# Fitting a nanobody to the active-site face of thioredoxin

The active-site face of thioredoxin poses a mixed chemical problem. An exposed tryptophan and a shallow nonpolar patch need covering, while nearby backbone groups and charged side chains need partners to replace any water they lose. The structures and binding effects described here all come from calculation, not experiment.

Target sequence: MSTITVTDDSFADDVLKSSKPVLVDFWATWCGPCRMVAPVLEEIAAEKPEQLTIAKLDIDANQAVARDFQILSIPTMILFKDGKPVTTIVGAKSKAALLKEIENHL

Starting nanobody: EVQLLESGGGEVQPGGSLRLSCAASGFTNSKSIMSWYRQAPGKQREWVSTIDPDSSTYYAESVKGRFTISRDNAKNTLYLQMSSLRAEDTAVYYCAKPIQLNPLIFSARKSWGQGTLVTVKP

Structure prediction before any mutation:
Amino acid sequence: MSTITVTDDSFADDVLKSSKPVLVDFWATWCGPCRMVAPVLEEIAAEKPEQLTIAKLDIDANQAVARDFQILSIPTMILFKDGKPVTTIVGAKSKAALLKEIENHL
Amino acid sequence: EVQLLESGGGEVQPGGSLRLSCAASGFTNSKSIMSWYRQAPGKQREWVSTIDPDSSTYYAESVKGRFTISRDNAKNTLYLQMSSLRAEDTAVYYCAKPIQLNPLIFSARKSWGQGTLVTVKP
């Protein structure tokens, strides 16, 4: 599917060098709101497979990327386009709210 | 104000068992998400286990079936029962409390204890 797991080691190849926009979900296993957002992201990935890749990054397992992008709270989603962050979404959001934040960049 | 104090670490043979304790003060353990982390020499601190307020438990794949997280509400204390210990489990073990900023957002930072050393002899 269009949802991928990324790590400190794979981030550059999977996100920064991607030809499609990549929405990166920064999350942790203990974070209830992060778990609530996950199925919403799966729906978006299924609806927009040609326009967007959804990537998931566990901040406990991948501390270097989380530090590099100054992740201070979770869930945080950052849309990357052409190797650059173009928008940041903080906190659990509805599908409509997430789409509203990202649609102009697709 | 939030204080976490780990104890119960020590030296153990492979296959042995230890129970770690984390005494909590400044908050009610049973109303909080509580976690154990560990840091082996030369490695990054890694997640081990979490217990939710509803007592649901979660474990890293590397410790499933060997470690059990629990707590004693009367003592406001978190536990990690470790069994079938291996050399790879040698680490300083920390308990941690996540910081909830609002119902939809957690801080990426946590409150940490000072740690307790577990050494599993080769």

Numbering is sequential along each chain, not by an antibody scheme. Residues belong to the nanobody unless identified as the target's. Each trial modifies the current lead, initially the starting design, and is compared with it.

## CDR3 and its neighbors around target Trp30

Trial 1 makes F106N in CDR3, which is predicted to weaken binding greatly. Phe106 rests against target Trp30 and Pro33, and its backbone hydrogen-bonds to that of target Ile74. The variant has no reliable modelled pose, but a small polar amide is plausibly a poor cover for these nonpolar rings.

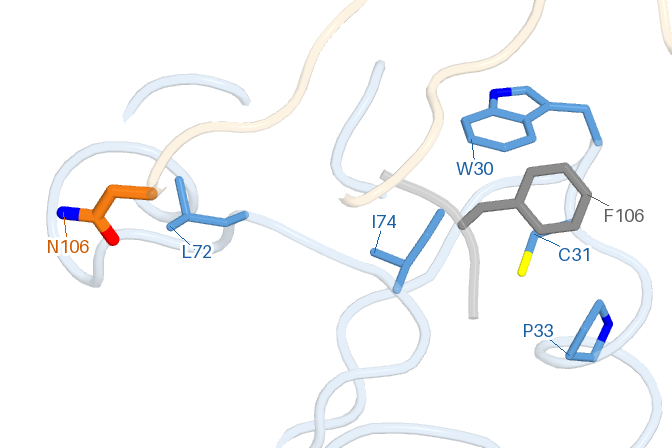
F106N overlaid on the earlier pose near target Trp30, Pro33 and Ile74, with the old side chain gray, the new one orange and target residues blue. Each close-up shows one of several predicted models, with close polar atoms joined by dashes; only those that persist from model to model count as bonds in the text.

Trial 2 pairs N102S with F106I, and the calculation favors it. Ile106 keeps the phenylalanine's contacts and adds target Cys31, while CDR3 position 102 makes no steady contact either way. A better fit of the branched side chain is a reasonable inference, although neither replacement is tested alone. This variant becomes the current lead.

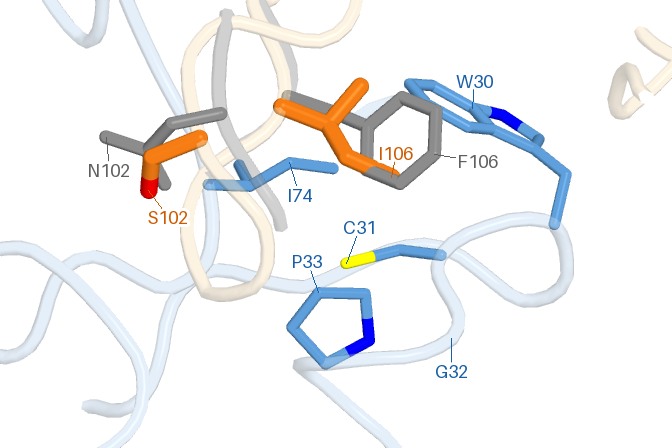
F106I and N102S, shown with target Trp30, Cys31, Pro33 and Ile74.

Trial 3, S35A with S107G, is strongly disfavored. Ser35 in CDR1 only grazes target Trp30, and Ser107 in CDR3 lightly meets target Trp30, Leu72 and Ser73. The variant cannot be placed with confidence, and such faint contacts do not explain why. Glycine may loosen the loop, or alanine may remove internal support.

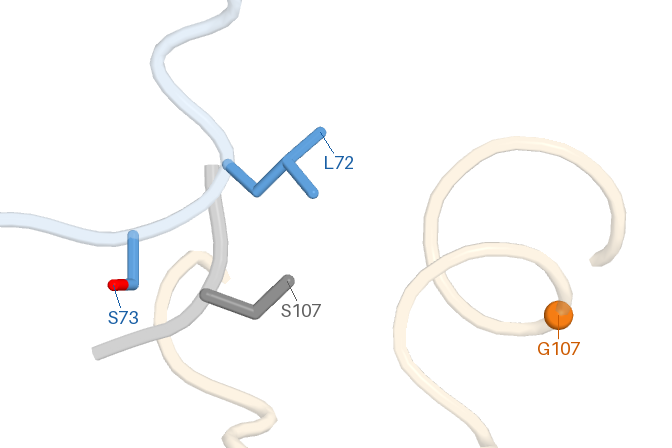
S107G overlaid on the earlier pose beside target Leu72 and Ser73.

In trial 4, I33W and I105E bring a large predicted loss of binding. Ile33 in CDR1 sits at the edge of target Trp30 and Gly32, while Ile105 in CDR3 lies against target Val90 and Gly91. No dependable pose remains. Added bulk at one site or a partly buried charge at the other could be responsible.

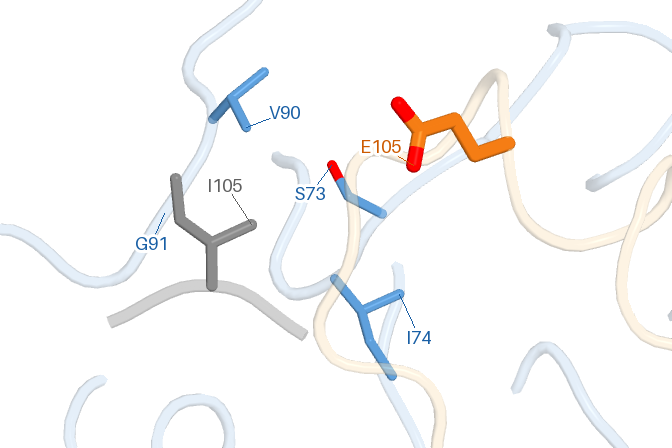
I105E overlaid on the earlier pose near target Ile74, Val90 and Gly91.

Trial 5 makes I105V alone and is predicted to weaken binding. Valine still meets target Gly91 but no longer packs against Val90, and Tyr58 in CDR2 loses its packing with target Arg35. Isoleucine's extra carbon seems to supply useful reach.

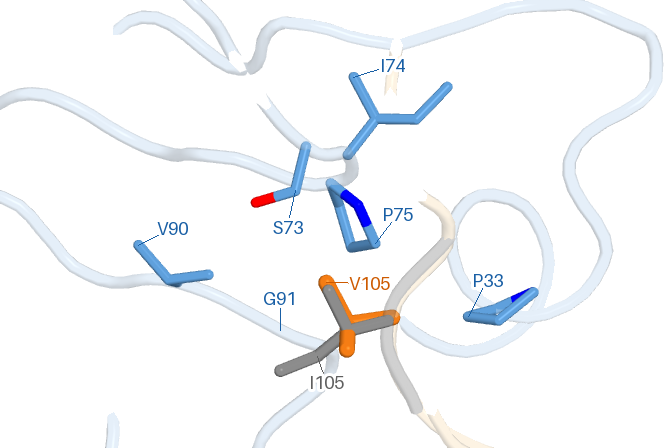
I105V with target Ile74, Pro75, Val90 and Gly91.

The calculation disfavors I33M in trial 6. Methionine lies against target Trp30 and Cys31, where isoleucine has only glancing contact with the target, so the contacts do not account for the result. Ordering a flexible side chain may cost more than the packing returns.

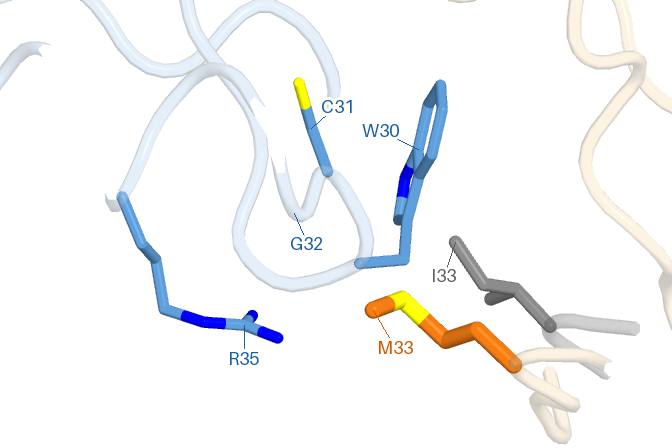
I33M beside target Trp30, Cys31, Gly32 and Arg35.

Trial 7 combines I33L and T50M, leaving predicted binding essentially unchanged. Leu33 settles against target Trp30, while CDR2 position 50 trades target Trp30 for Thr29. Framework Trp47 loses its packing on target Thr29, and both the Asp52 salt bridge and the Tyr58 packing with target Arg35 disappear. Gains and losses may cancel, and the current lead stays.

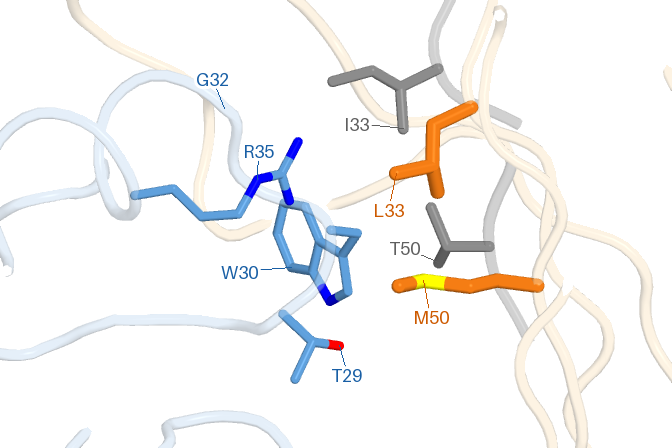
I33L and T50M with target Thr29, Trp30, Gly32 and Arg35.

Weaker binding is predicted for trial 8, I33M with R109K. Met33 again lies against target Trp30. In CDR3, Arg109 brushes target Leu72, whereas lysine finds no steady partner. The result resembles that of I33M alone and says little about the lysine.

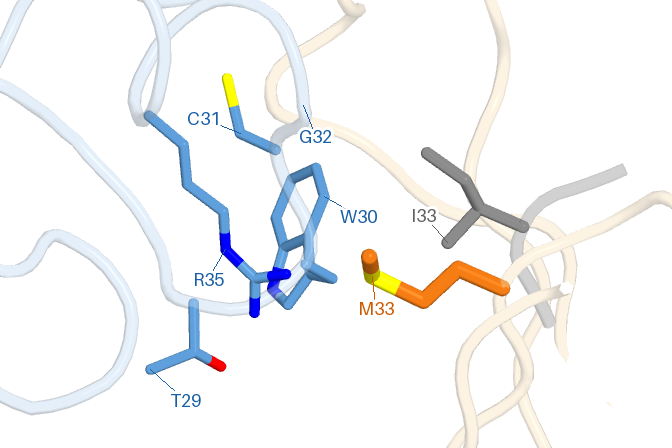
I33M near target Thr29, Trp30, Cys31 and Arg35.

## Along the CDR3 loop

Trial 9 introduces D52I and I105T, a pair the calculation disfavors. In CDR2, the salt bridge from Asp52 to target Arg35 gives way to a faint contact with target Trp30. Thr105 only skims the target surface, including Val90 and Gly91. Framework Tyr37 also loses its hydrogen bond to target Trp30, and Trp47 and Tyr58 lose packing. Either the missing charge pair or the smaller, more polar residue at 105 could matter.

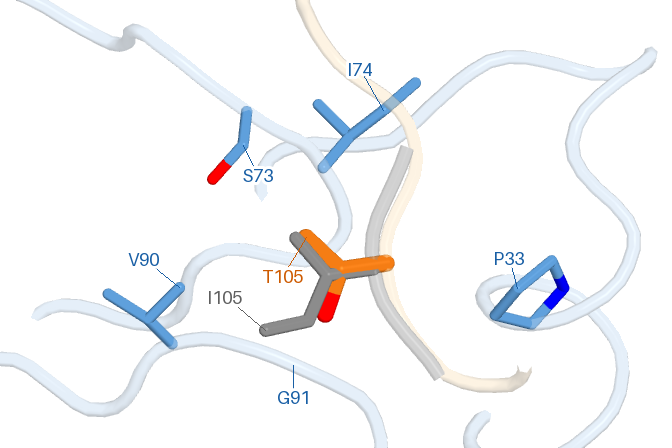
I105T with target Pro33, Ser73, Ile74, Val90 and Gly91.

With I105V and S107E, trial 10 is predicted to weaken binding. Valine again keeps target Gly91 and gives up Val90, while Glu107 makes the same light contacts as serine. Since I105V is disfavored alone, the glutamate need not be the cause.

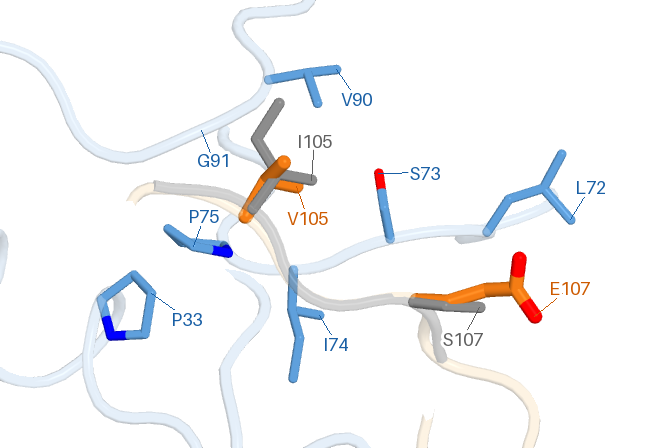
I105V and S107E near target Leu72, Ser73, Val90 and Gly91.

Trial 11, K110G, sharply weakens predicted binding. In the current lead this CDR3 lysine rests on target Trp30, although its starting salt bridge to target Asp60 is no longer seen. The glycine variant yields no trustworthy pose. Removing lysine's long hydrocarbon stem may both uncover the indole and slacken the loop.

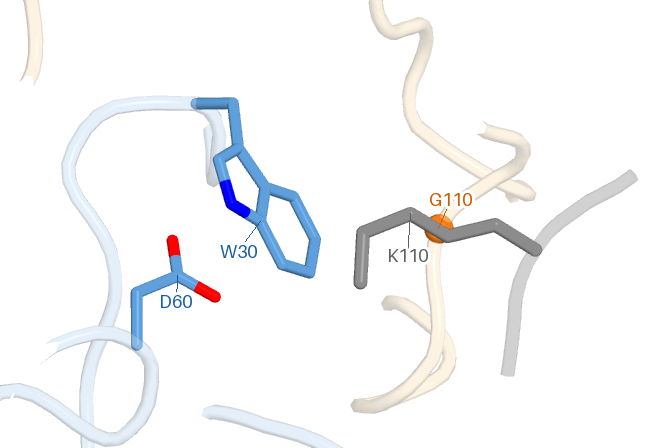
K110G beside target Trp30 and Asp60.

In trial 12, P103W is heavily disfavored by the calculation. Pro103 has only marginal contact with target Pro33, and the variant's placement is uncertain. Proline restricts the backbone, so its value may lie in shaping CDR3.

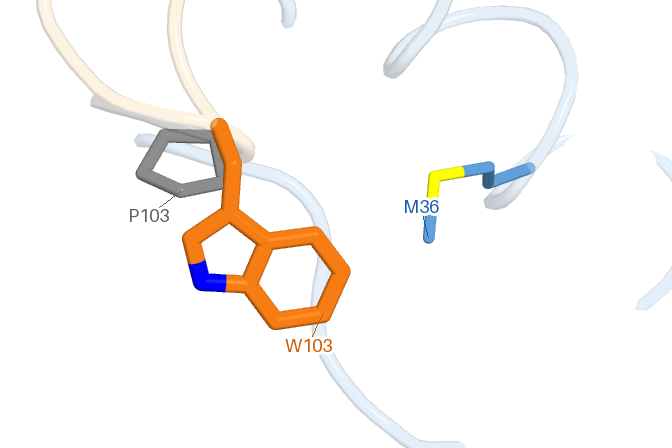
P103W shown with target Met36.

Trial 13 joins Y58F to L104N and is predicted to weaken binding. Phe58 still packs against target Arg35, and Asn104 retains leucine's packing and backbone hydrogen bond with target Ala92. These unchanged contacts leave the result unexplained, though the lost hydroxyl or a partly buried amide could carry a cost.

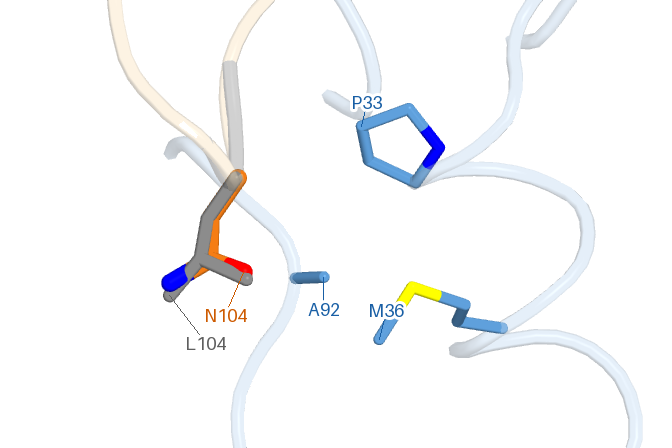
L104N with target Pro33, Met36 and Ala92.

For P103Y, in trial 14, the prediction is much weaker binding. Proline's slight contact with target Pro33 offers little explanation, and the variant has no reliable pose. With two aromatic replacements faring alike, the likely need here is for proline's rigidity, its compactness or both.

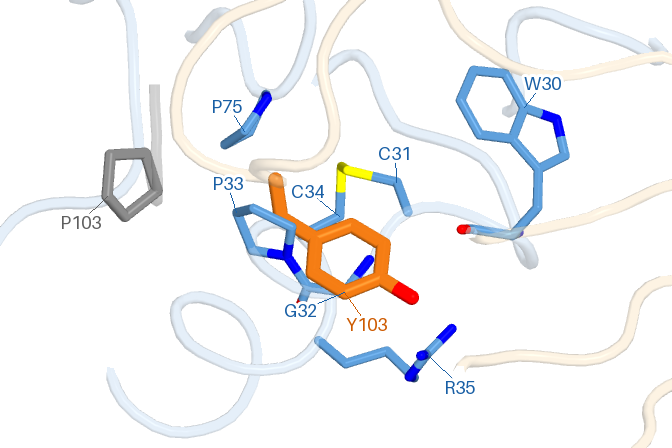
P103Y overlaid on the earlier pose near target Trp30, Pro33, Cys34 and Arg35.

Trial 15 makes A108L, which is predicted to strengthen binding greatly. Alanine packs only against target Leu72 and shares a backbone hydrogen bond with it. Leucine keeps both interactions and also reaches target Trp30, Ile59, Ile71, Ser73 and Ile74, apparently filling nonpolar space that a methyl group leaves empty. Elsewhere, Tyr58 gains packing on target Thr29 and Trp30, while Tyr37 loses its hydrogen bonds to target Trp30 and Asp60 and its packing on the latter. The added burial seems to outweigh those losses, and this becomes the current lead.

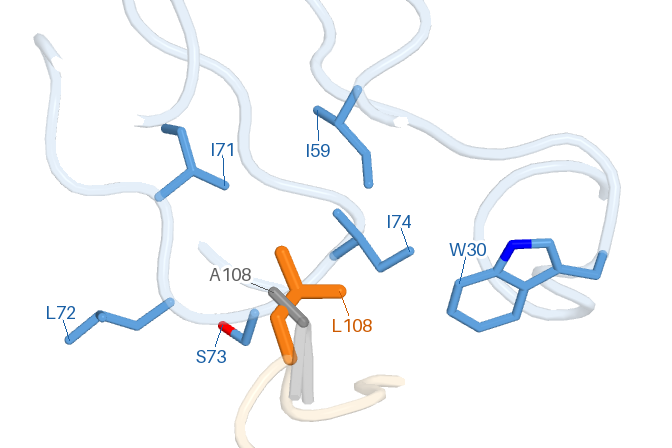
A108L among target Trp30, Ile59, Ile71, Leu72, Ser73 and Ile74.

## The surface between target Trp30 and Ile74

Trial 16, Y58E with L108D, is strongly disfavored. Tyr58 covers target Thr29 and Trp30, and Leu108 occupies the patch around target Ile59 and Ile74. With both made acidic, no convincing pose emerges. Stripping water from carboxylates against nonpolar surface is probably costly, though their shares cannot be separated.

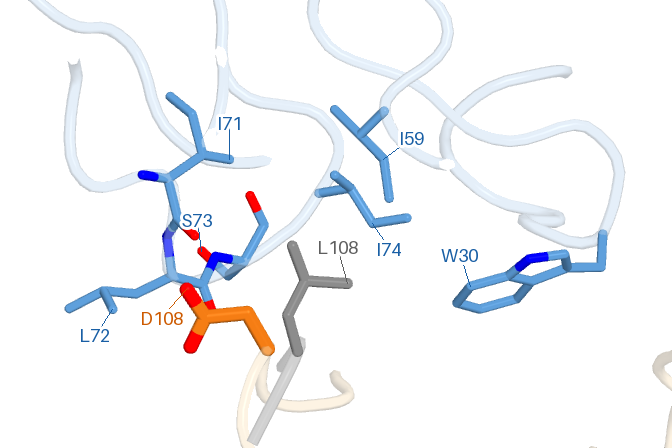
L108D overlaid on the earlier pose near target Trp30, Ile59, Leu72 and Ile74.

Together, I106Y and R109V in trial 17 give a steep drop in predicted binding. Tyr106 keeps target Trp30, Pro33 and the backbone bond to Ile74 but loses target Cys31, and Trp47 comes off target Trp30. Val109 grazes target Leu72, as arginine does. Tyrosine's length and hydroxyl may fit poorly, but valine could also disturb the loop.

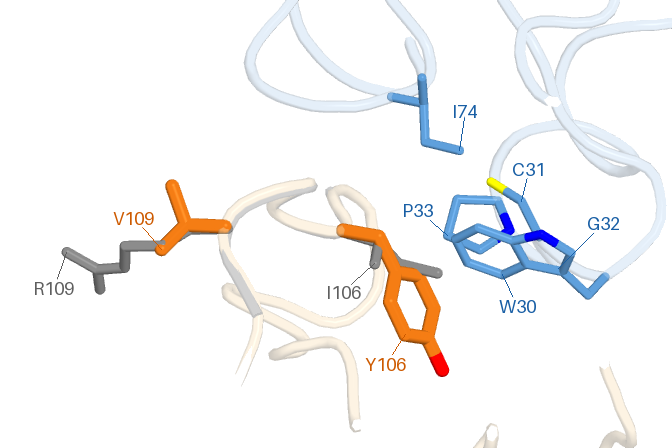
I106Y and R109V with target Trp30, Cys31, Pro33 and Ile74.

Trial 18 combines P98V with S102N and is favored by the calculation. At the base of CDR3, Pro98 has no steady target contact in the current lead, whereas Val98 lies against target Trp30. Ile106 also gains packing on target Ile74. Position 102 returns to asparagine and still has no steady partner, so valine is the likelier contributor, though it is not isolated. Both replacements are kept.

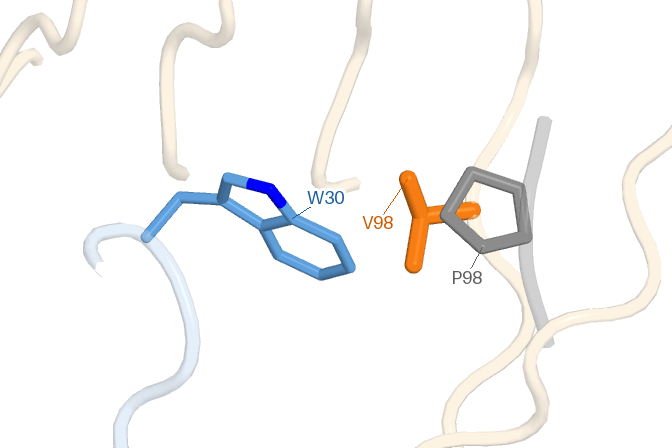
P98V beside target Trp30.

## The whole interface

The trial 18 variant is the best overall. It differs from the start by P98V, F106I and A108L and is predicted to bind much more strongly.

Final nanobody: EVQLLESGGGEVQPGGSLRLSCAASGFTNSKSIMSWYRQAPGKQREWVSTIDPDSSTYYAESVKGRFTISRDNAKNTLYLQMSSLRAEDTAVYYCAKVIQLNPLIISLRKSWGQGTLVTVKP

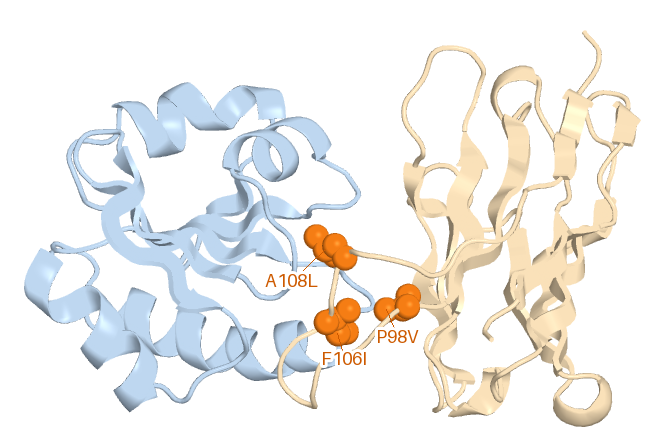
The final complex, with thioredoxin pale blue, the nanobody pale orange and the side chains changed by P98V, F106I and A108L as orange spheres.

The predictions favor a CDR3 that combines backbone pairing with aliphatic packing. Leu104, Ile106 and Leu108 hydrogen-bond to the backbones of target Ala92, Ile74 and Leu72, respectively. Leucine at 108 is the clearest single gain, and isoleucine at 105 supplies the reach to target Val90. Branched nonpolar side chains at 106 and 98 also appear suitable, on the evidence of paired replacements.

Around this core, Trp47, Thr50 and Tyr58 help enclose target Trp30. Polar contacts sit at the rim, where Gln44 hydrogen-bonds to target Arg67, the Arg45 backbone to target Gln63, and Tyr58 to target Arg35.

The calculations argue against aromatic residues in place of Pro103, glycine in place of Lys110 and methionine at 33. Every variant with a polar or charged side chain at 104, 105, 106 or 108 is also disfavored, though most carry a second replacement, so those positions are best kept nonpolar and closely fitted.